Interviewer: The target is F-box protein SKIP8 from Tistrella, and the binder is a small designed protein.
Target sequence: MSDDTETRQRADIQALLRAHAAFYEAFVTRDFAAMQAIWAARLPIACIHPGWGALVGREAVMTSWRTILANPSSPTLAVDLIDVTVYDSTARILAYERINDAVLIATNLLAREDGAWKIVHHQSGPTPPPTEYATVPPHRLN
Starting binder sequence: SSSRLVVIRPNVRNADDARRLLRSLFGFDDDLIERVVAALESGPNPIERAAEAIREALGEDGLTTEEIVQLRDLFERFVYRRQ

Predicted structure:
């Protein structure tokens, strides 16, 4: 009984992580159709690209992605997950975005729409470089 | 994710990051989290001892293959990030 509940909760988190990854995959592959599908269709959405003002509403957000993804360059991207928090039917993911030589920090909000996790907010901007922090006093724990 | 051009990995700088991500990604309770972190911080074979703590708590089939892969990635990031 509790095992089924825990299994479903972990499966839901995996679905969240897959939706979050799909957003970045659409970005890197310049796939506008995939980008449209990952964003919520009916829930209110907003986006703040690095250096931009806020874009509110699906029409403004999708117009911005169409323009950005029309660039034929396909960057390499690494995403470092800082925090993943679920608030019932909404989730917040904080991450570093390492695009070529630049490092940005992002806030991504996802919400359930028709049983699936969808992006409802993406905000990315400048950050101090991630600070490494030693978690074990001596590196030689032999 | 292991997608083609996108690498997505946990940002684990210290034990507090590991605790937070073990809870949010896998739903582990406090007792299991502390056993896992203790195994990762000290002693021989930290990744294998952490995996054993999880098997003892959840059983042999308590996690999917995908979850096991994600856990080992988190463990490796934690253990080897210090280098």
């Amino acid at each position: 009984m509790s095992d089924d509940t825990e299994t479903r909760q972990r499966a839901d988190i995996q679905a969240l992580l897959r939706a979050h990854a799909a957003f970045y995959e659409a970005f890197v592959t310049r796939d506008f159709a995939a980008m449209q599908a990952i964003w919520a269709a009916r829930l209110p959405i907003a986006c703040i690209h690095p250096g931009w003002g806020a874009l509110v509403g699906r029409e403004a957000v999708m117009t911005s992605w169409r323009t950005i993804l029309a660039n034929p360059s396909s960057p390499t991207l690494a995403v470092d997950l800082i925090d993943v928090t679920v608030y019932d039917s909404t989730a917040r993911i904080l991450a570093y975005e390492r695009i070529n030589d630049a490092v940005l920090i992002a806030t991504n909000l996802l919400a359930r729409e028709d049983g699936a996790w969808k992006i409802v907010h993406h905000q990315s901007g400048p950050t101090p470089p991630p600070t490494e922090y030693a978690t074990v006093p001596p590196h030689r724990l032999n | 994710s292991s997608s083609r051009l996108v690498v997505i990995r946990p940002n684990v700088r210290n034990a507090d990051d590991a605790r937070r991500l073990l809870r949010s990604l896998f739903g582990f309770d406090d007792d299991l989290i502390e056993r896992v972190v203790a195994a990762l911080e000290s002693g021989p074979n930290p990744i294998e001892r952490a995996a054993e703590a999880i098997r003892e708590a959840l059983g042999e089939d308590g996690l999917t293959t995908e979850e096991i892969v994600q856990l080992r990635d988190l463990f490796e990031r934690f253990v080897y990030r210090r280098q």
All structures and effects discussed here are computed from modelled interfaces; none has been measured in an experiment. If it isn't too much trouble, could you let me know whether p.Tyr80Arg, in the binder's fourth helix, is likely to hurt the interaction with the target?

Designer: No, the interaction is predicted to stay about the same. Neither the old tyrosine nor the new arginine holds a steady contact with the target. Nearby, the binder's Arg81 gains a salt bridge with the target's Glu132, while Ser24 in the first helix loses its packing against Val84. A side chain that touches nothing probably has little to offer or lose. The replacement is not kept.

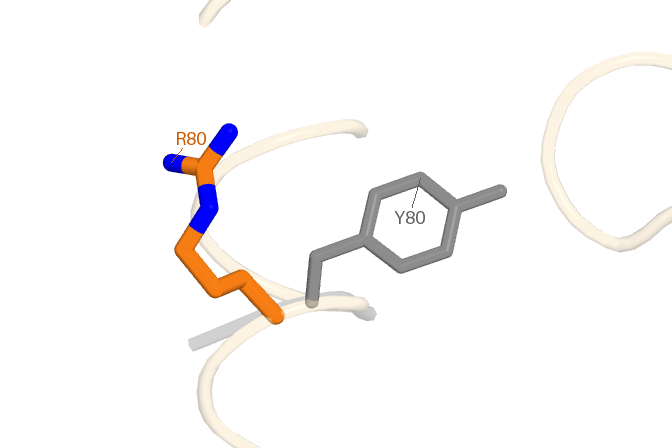
Close-up of p.Tyr80Arg, with the old side chain in gray and the new one in orange; no target residue, which would be blue, is close enough to be drawn. Each close-up shows one of several predicted models, with close polar atoms joined by dashes; the description keeps to bonds found in a majority of the models.

Interviewer: Does the variant with p.Val7Gln and p.Ile8Gln together outperform the best design so far at binding?

Designer: Yes, it is predicted to outperform it. Val7 sits in a loop and pairs through its backbone with the target's Leu77 and Val79; Gln7 keeps only the Val79 pairing. Ile8, in the first strand, packs against the target's Ala21, Val79 and Leu81. Gln8 still packs on Ala21 and Leu81, and its side chain adds hydrogen bonds to the backbone of Leu17 and to His20. Two minor packing contacts disappear, Leu5 on Val28 and Ser24 on Val84. The likely reason is that a polar side chain at position 8 can form hydrogen bonds that isoleucine cannot, though the trial doesn't separate the two replacements. Both are carried forward.

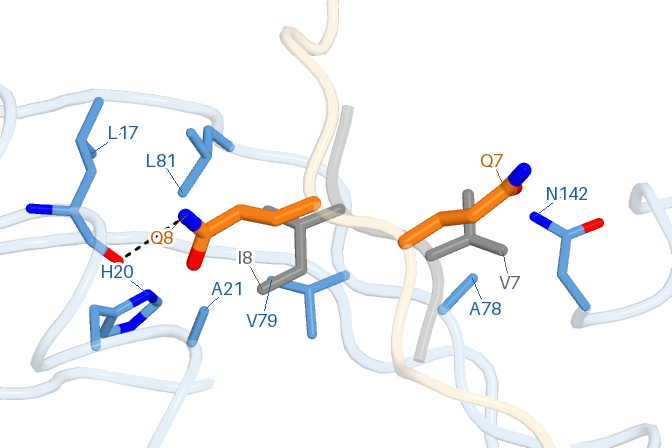
Close-up of p.Val7Gln and p.Ile8Gln near the target's Leu17, His20, Ala21, Val79 and Leu81.

Interviewer: Could p.Leu25Ala, in the first helix, cost the binder some of its grip on the target?

Designer: Yes, the predicted grip loosens greatly. Leu25 packs against the target's Leu17 and Val84, two greasy residues. With alanine there, the model finds no binding position it can trust, so the new contacts can't be read. Alanine is much smaller, and probably fills too little of that greasy spot. Leu25 stays.

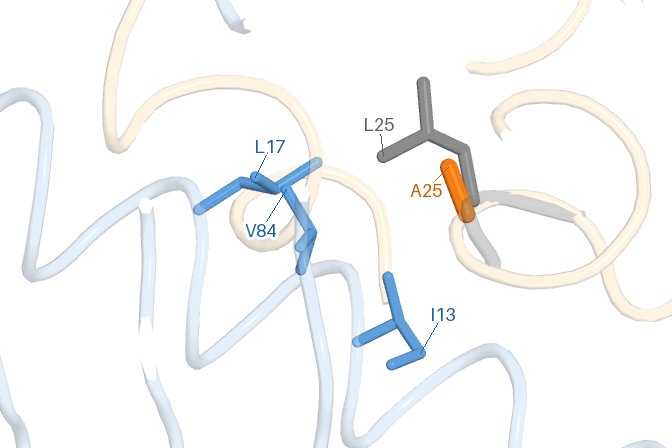
Close-up of p.Leu25Ala, the variant laid onto the earlier design's pose, near the target's Ile13, Leu17 and Val84.

Interviewer: If it isn't too much trouble, could you let me know whether p.Gln70Asn is likely to hurt the interaction?

Designer: Yes, it likely hurts it badly. Gln70 is in the fourth helix, where it hydrogen-bonds to the target's Gln14. In the variant the binder is modelled in a different pose: Asn70 instead hydrogen-bonds to the backbone of Val79 and Leu81 and packs on Leu81. Asparagine is the shorter side chain, so it may not suit the original contact with Gln14. Its new bonds don't rescue the prediction, and Gln70 stays.

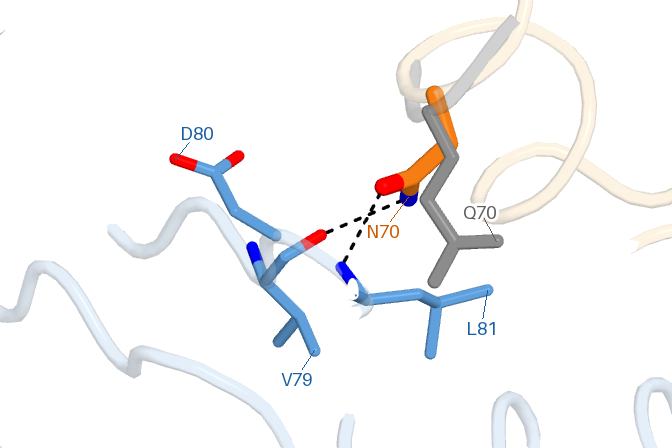
Close-up of p.Gln70Asn, the old binder laid onto the new pose, near the target's Val79, Asp80 and Leu81.

Interviewer: Does the variant carrying p.Ser1Asn and p.Arg20Met outperform the best design so far?

Designer: No, it is predicted to underperform by a wide margin. Ser1, in the opening loop, has no steady contact to lose. Arg20, in the first helix, has two: a hydrogen bond to the backbone of the target's Ile82 and a salt bridge with Asp83. Methionine has no charge to offer Asp83, which is a plausible reason for the drop. The replacements came together, though, and the variant's pose is too uncertain to show what either new residue does. Neither is kept.

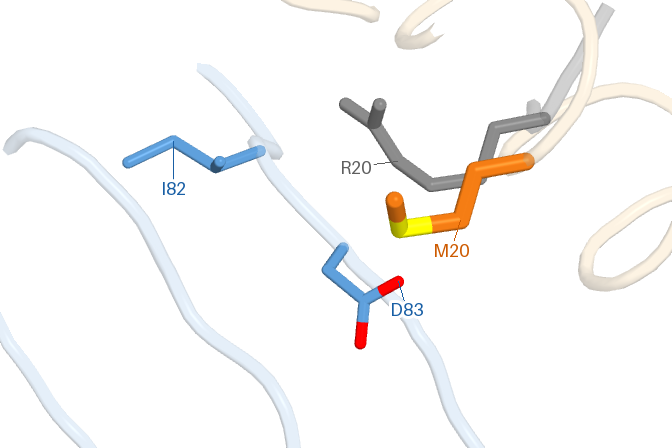
Close-up of p.Arg20Met near the target's Ile82 and Asp83.

Interviewer: Could p.Arg13His together with p.Leu21Lys cost the binder some of its grip?

Designer: Yes, the grip is expected to loosen greatly. Arg13, in a loop, packs on the target's Glu132, and His13 only grazes it. Leu21, in the first helix, lies lightly against Leu81, Ile82 and Asp83. Lys21 looks busier, packing on Ile82 and hydrogen-bonding to its backbone. Yet Arg20 loses its own hydrogen bond to that same backbone, and Asn11 loses its packing on Ile82 and Tyr96. Perhaps the lysine displaces its neighbor's contact rather than adding to it. The pair can't be untangled, and the best design so far is unchanged.

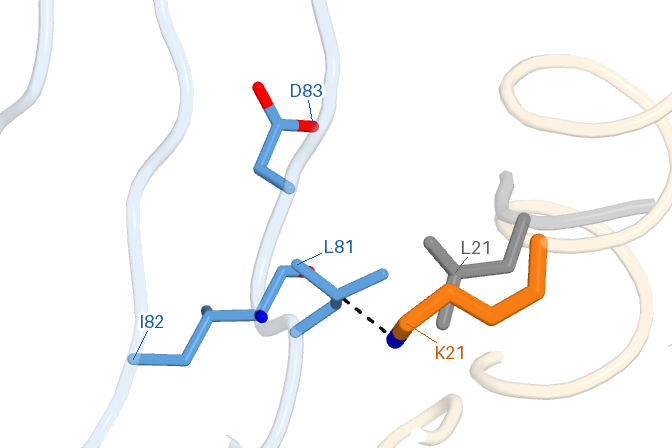
Close-up of p.Leu21Lys near the target's Leu81, Ile82 and Asp83.

Interviewer: If it isn't too much trouble, could you let me know whether p.Arg9Gln, in the first strand, is likely to hurt the interaction?

Designer: Yes, it is predicted to hurt it severely. What Arg9 contributes is backbone pairing with the target's Val79 and Leu81. Glutamine has the same backbone, so those contacts don't explain the loss. The variant has no reliable modelled pose either, which leaves the cause open. Arg9 stays.

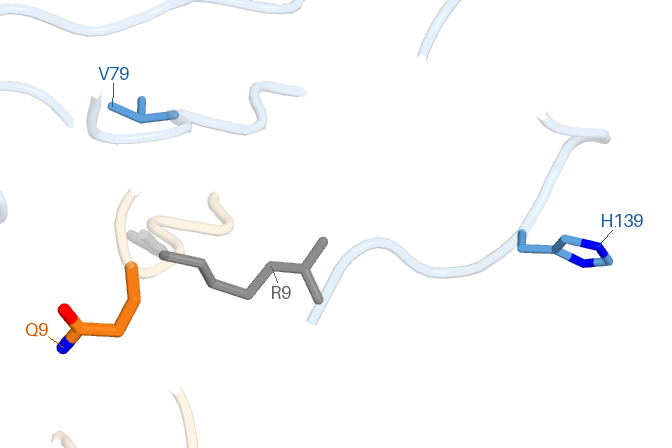
Close-up of p.Arg9Gln near the target's Val79 and His139.

Interviewer: Does p.Gln8Tyr, at one of the positions already changed, outperform the best design so far?

Designer: No, the two are predicted to perform alike. Tyr8 keeps a hydrogen bond to the target's His20 but gives up the one to the backbone of Leu17. In exchange it packs more widely, on Leu17, His20, Ala21, Val79 and Leu81. Nearby, Leu5 regains Val28, and Gln7 regains its backbone pairing with Leu77 and packs on Ala78. The larger aromatic surface probably makes up for the lost hydrogen bond without surpassing it. Gln8 remains.

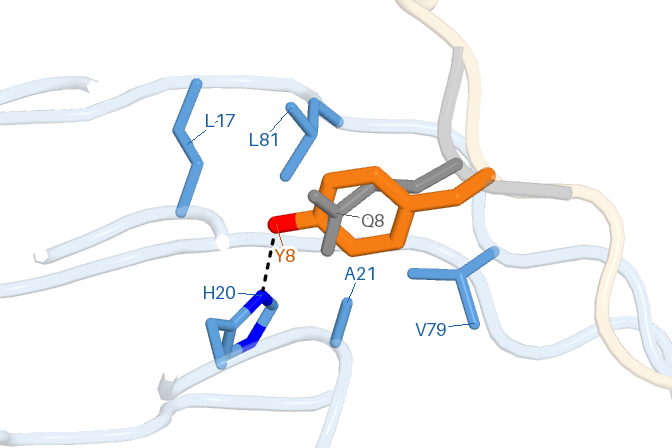
Close-up of p.Gln8Tyr near the target's Leu17, His20, Ala21, Val79 and Leu81.

Interviewer: Could p.Asn11Tyr, in the loop after the first strand, cost the binder some of its grip?

Designer: No, the grip is predicted to tighten. Asn11 packs on the target's Asp80, Ile82 and Tyr96, and its backbone pairs with Leu81. Tyr11 keeps all of that and also packs on Pro130 and Tyr133. A large aromatic ring likely covers more of this patch than asparagine can. Tyr11 is carried forward with Gln7 and Gln8.

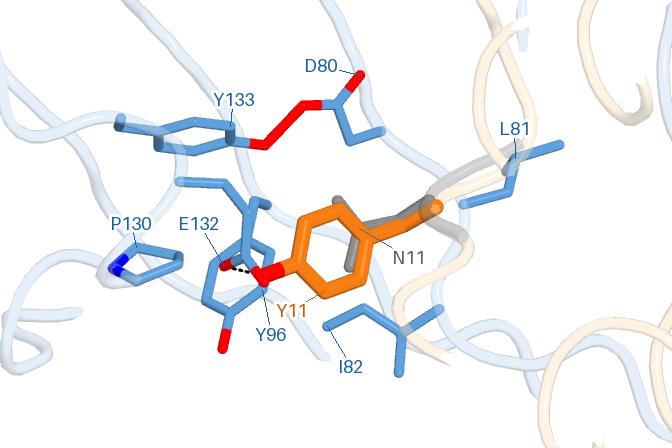
Close-up of p.Asn11Tyr near the target's Asp80, Ile82, Tyr96, Pro130 and Tyr133.

Interviewer: If it isn't too much trouble, could you let me know whether p.Ser24Arg, in the first helix, is likely to hurt the interaction?

Designer: No, it is actually predicted to help. Ser24 hydrogen-bonds to the backbone of the target's Val84. Arg24 trades that for a hydrogen bond to Thr85 and packing against it. Tyr11 also gains packing on Thr131 and hydrogen bonds to both its side chain and its backbone. The longer arginine probably reaches Thr85 where serine falls short. Arg24 joins the replacements carried forward.

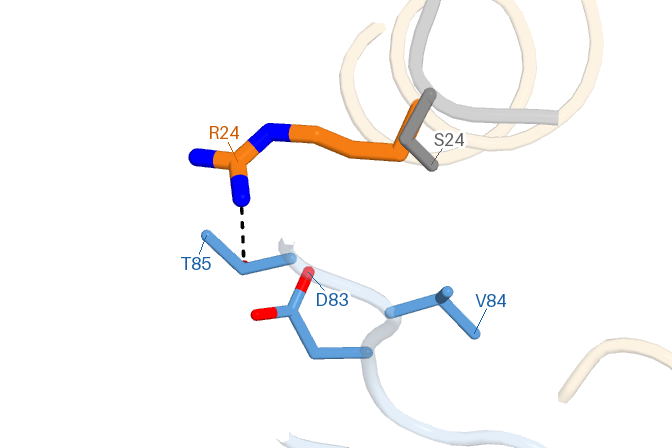
Close-up of p.Ser24Arg near the target's Asp83, Val84 and Thr85.

Interviewer: Does the variant with p.Pro10Val and p.Leu21Glu outperform the best design so far?

Designer: No, it is predicted to underperform by a large margin. Pro10, in the first strand, grazes the target's Leu81 and Tyr133; Val10 grazes only Leu81. Glu21 places a negative charge close to the target's Asp83, also negative, and that repulsion may be part of the trouble. Tyr11 loses its hydrogen bonds to Thr131, and Gln8 loses its packing on Val79. Two gains, Gln8 bonding to the backbone of Ala21 and Leu25 packing on Ile13, don't compensate. The trial can't assign blame to one replacement, and neither is kept.

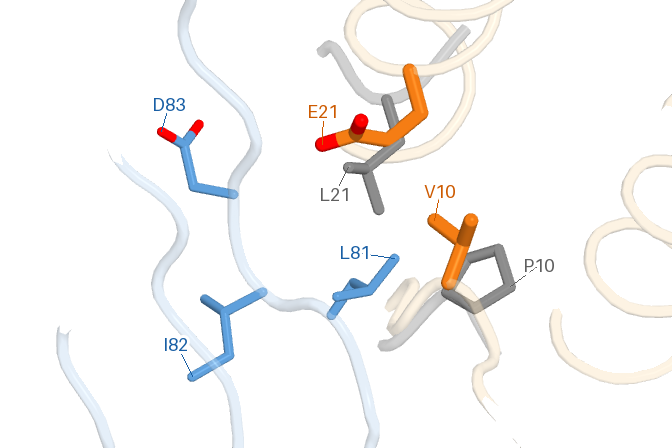
Close-up of p.Pro10Val and p.Leu21Glu near the target's Leu81, Ile82 and Asp83.

Interviewer: Could p.Gly27Ser, in the loop after the first helix, cost the binder some of its grip?

Designer: No, the grip is predicted to stay about as before. Gly27 has no steady contact, and Ser27 merely brushes the target's Gln9 and Arg10. Meanwhile Arg24 swaps its hydrogen bond to Thr85 for packing on Val84. Serine is small, and probably adds too little here to matter. Gly27 stays.

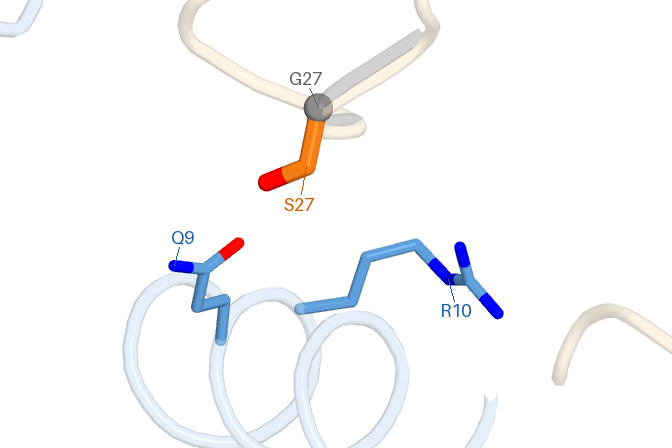
Close-up of p.Gly27Ser near the target's Gln9 and Arg10.

Interviewer: If it isn't too much trouble, could you let me know whether p.Leu21His, this time alone, is likely to hurt the interaction?

Designer: Yes, it likely hurts it, and plainly so. His21 gains a hydrogen bond to the backbone of the target's Leu81 and packs on Ile82, where Leu21 made only light contact. But Tyr11 loses its packing and both hydrogen bonds at Thr131. That loss may outweigh the local gain. Leu21 stays.

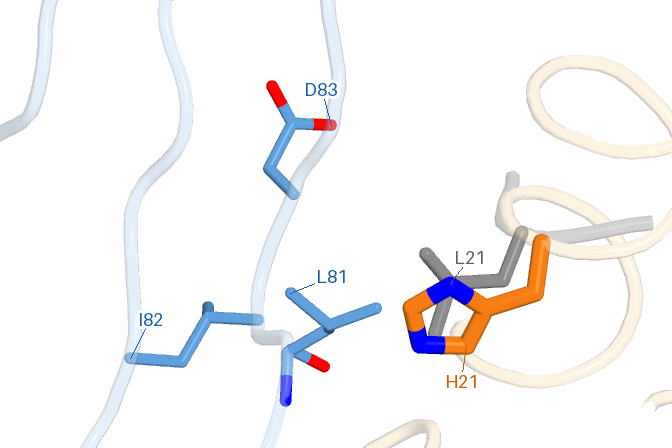
Close-up of p.Leu21His near the target's Leu81, Ile82 and Asp83.

Interviewer: Does the variant with p.Tyr11His and p.Glu66Ser outperform the best design so far?

Designer: No, it is predicted to underperform by a wide margin. His11 keeps the contacts with the target's Asp80, Ile82 and Tyr96 and the backbone pairing with Leu81, but loses Pro130, Thr131 and Tyr133. In the fourth helix, Glu66 has a salt bridge with the target's Arg18; Ser66 hydrogen-bonds to Gln14 instead. The whole pose shifts, and Val12 and Arg77 both lose contact with Tyr133. A smaller ring at one site and a missing charge at the other could each contribute, and the trial doesn't say how much. Both originals stay.

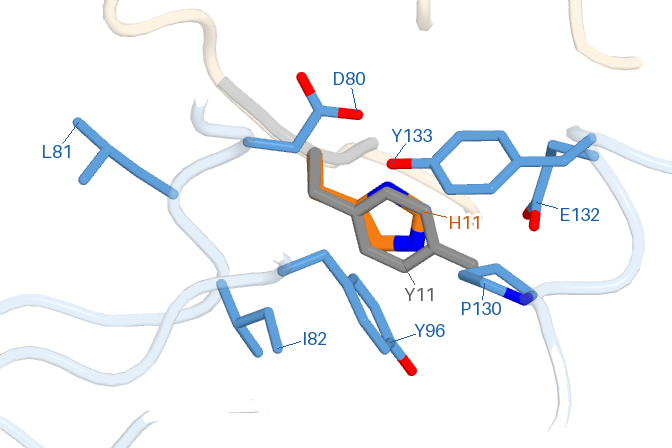
Close-up of p.Tyr11His near the target's Asp80, Ile82, Tyr96, Pro130 and Tyr133.

Interviewer: Could p.Thr65Gly, in the fourth helix, cost the binder some of its grip?

Designer: No, the grip is predicted to stay about the same. Neither residue holds a steady contact with the target; the only change noted is Arg24 also packing on Val84. Position 65 probably has little direct say in binding. Thr65 stays.

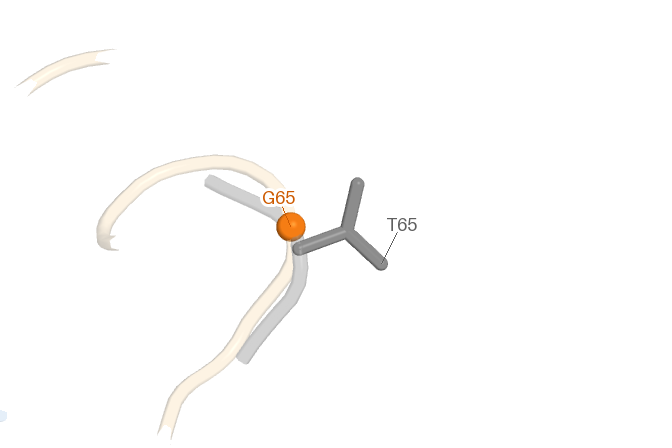
Close-up of p.Thr65Gly; no target residue is close enough to be drawn.

Interviewer: If it isn't too much trouble, could you let me know whether p.Tyr80Leu is likely to hurt the interaction?

Designer: No, the interaction probably stays the same. Tyr80 now grazes the target's Ala134 and Arg140. Leu80 packs on Ala134 and pairs with it backbone to backbone, yet the prediction doesn't improve, and the contacts don't show why. Tyr80 stays.

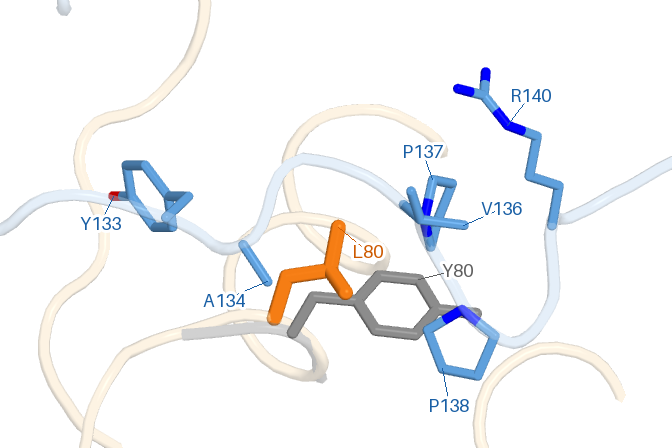
Close-up of p.Tyr80Leu near the target's Tyr133, Ala134 and Arg140.

Interviewer: Which design stands as the best overall?

Designer: The one carrying p.Val7Gln, p.Ile8Gln, p.Asn11Tyr and p.Ser24Arg, which is predicted to bind far better than the start.
Final binder sequence: SSSRLVQQRPYVRNADDARRLLRRLFGFDDDLIERVVAALESGPNPIERAAEAIREALGEDGLTTEEIVQLRDLFERFVYRRQ

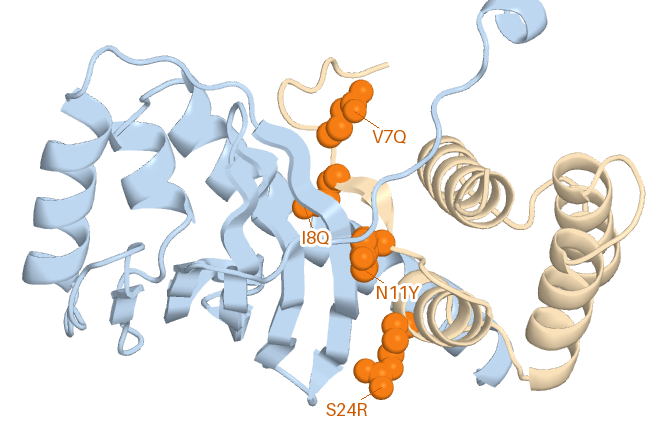
The whole final complex, with the target in pale blue, the binder in pale orange and the side chains that differ from the start as orange spheres.

Interviewer: What does this target want from a binder?

Designer: The predictions favor a first strand that pairs with the target's Val79 and Leu81, followed by a large aromatic at position 11. Tyrosine there beats asparagine on its own, covering Ile82, Tyr96, Pro130, Thr131 and Tyr133; histidine fares badly, but only in a paired trial. At position 8, glutamine and tyrosine look equally good, and both hydrogen-bond to His20.

In the first helix, the predictions favor leucine at 25 to fill the greasy spot by Leu17 and Val84, and a long, polar arginine at 24 to reach Thr85. Arginine at 20 suits the negative Asp83, though its replacement was tested only alongside another. Leucine at 21 is best left alone: histidine is worse by itself, and lysine and glutamate are worse in pairs, even where new contacts form.

In the fourth helix, glutamine at 70 suits Gln14. Acidic residues at 66 and 67 face the positive Arg18 and Arg10, but 67 was never varied and 66 only in a pair. Positions 27, 65 and 80 appear tolerant of the changes tried.

What to avoid is shrinking a side chain that fills a greasy spot, placing a negative charge near Asp83, or judging a replacement by its own new contacts while its neighbors lose theirs. Arg9 also seems worth keeping, for reasons the contacts don't reveal.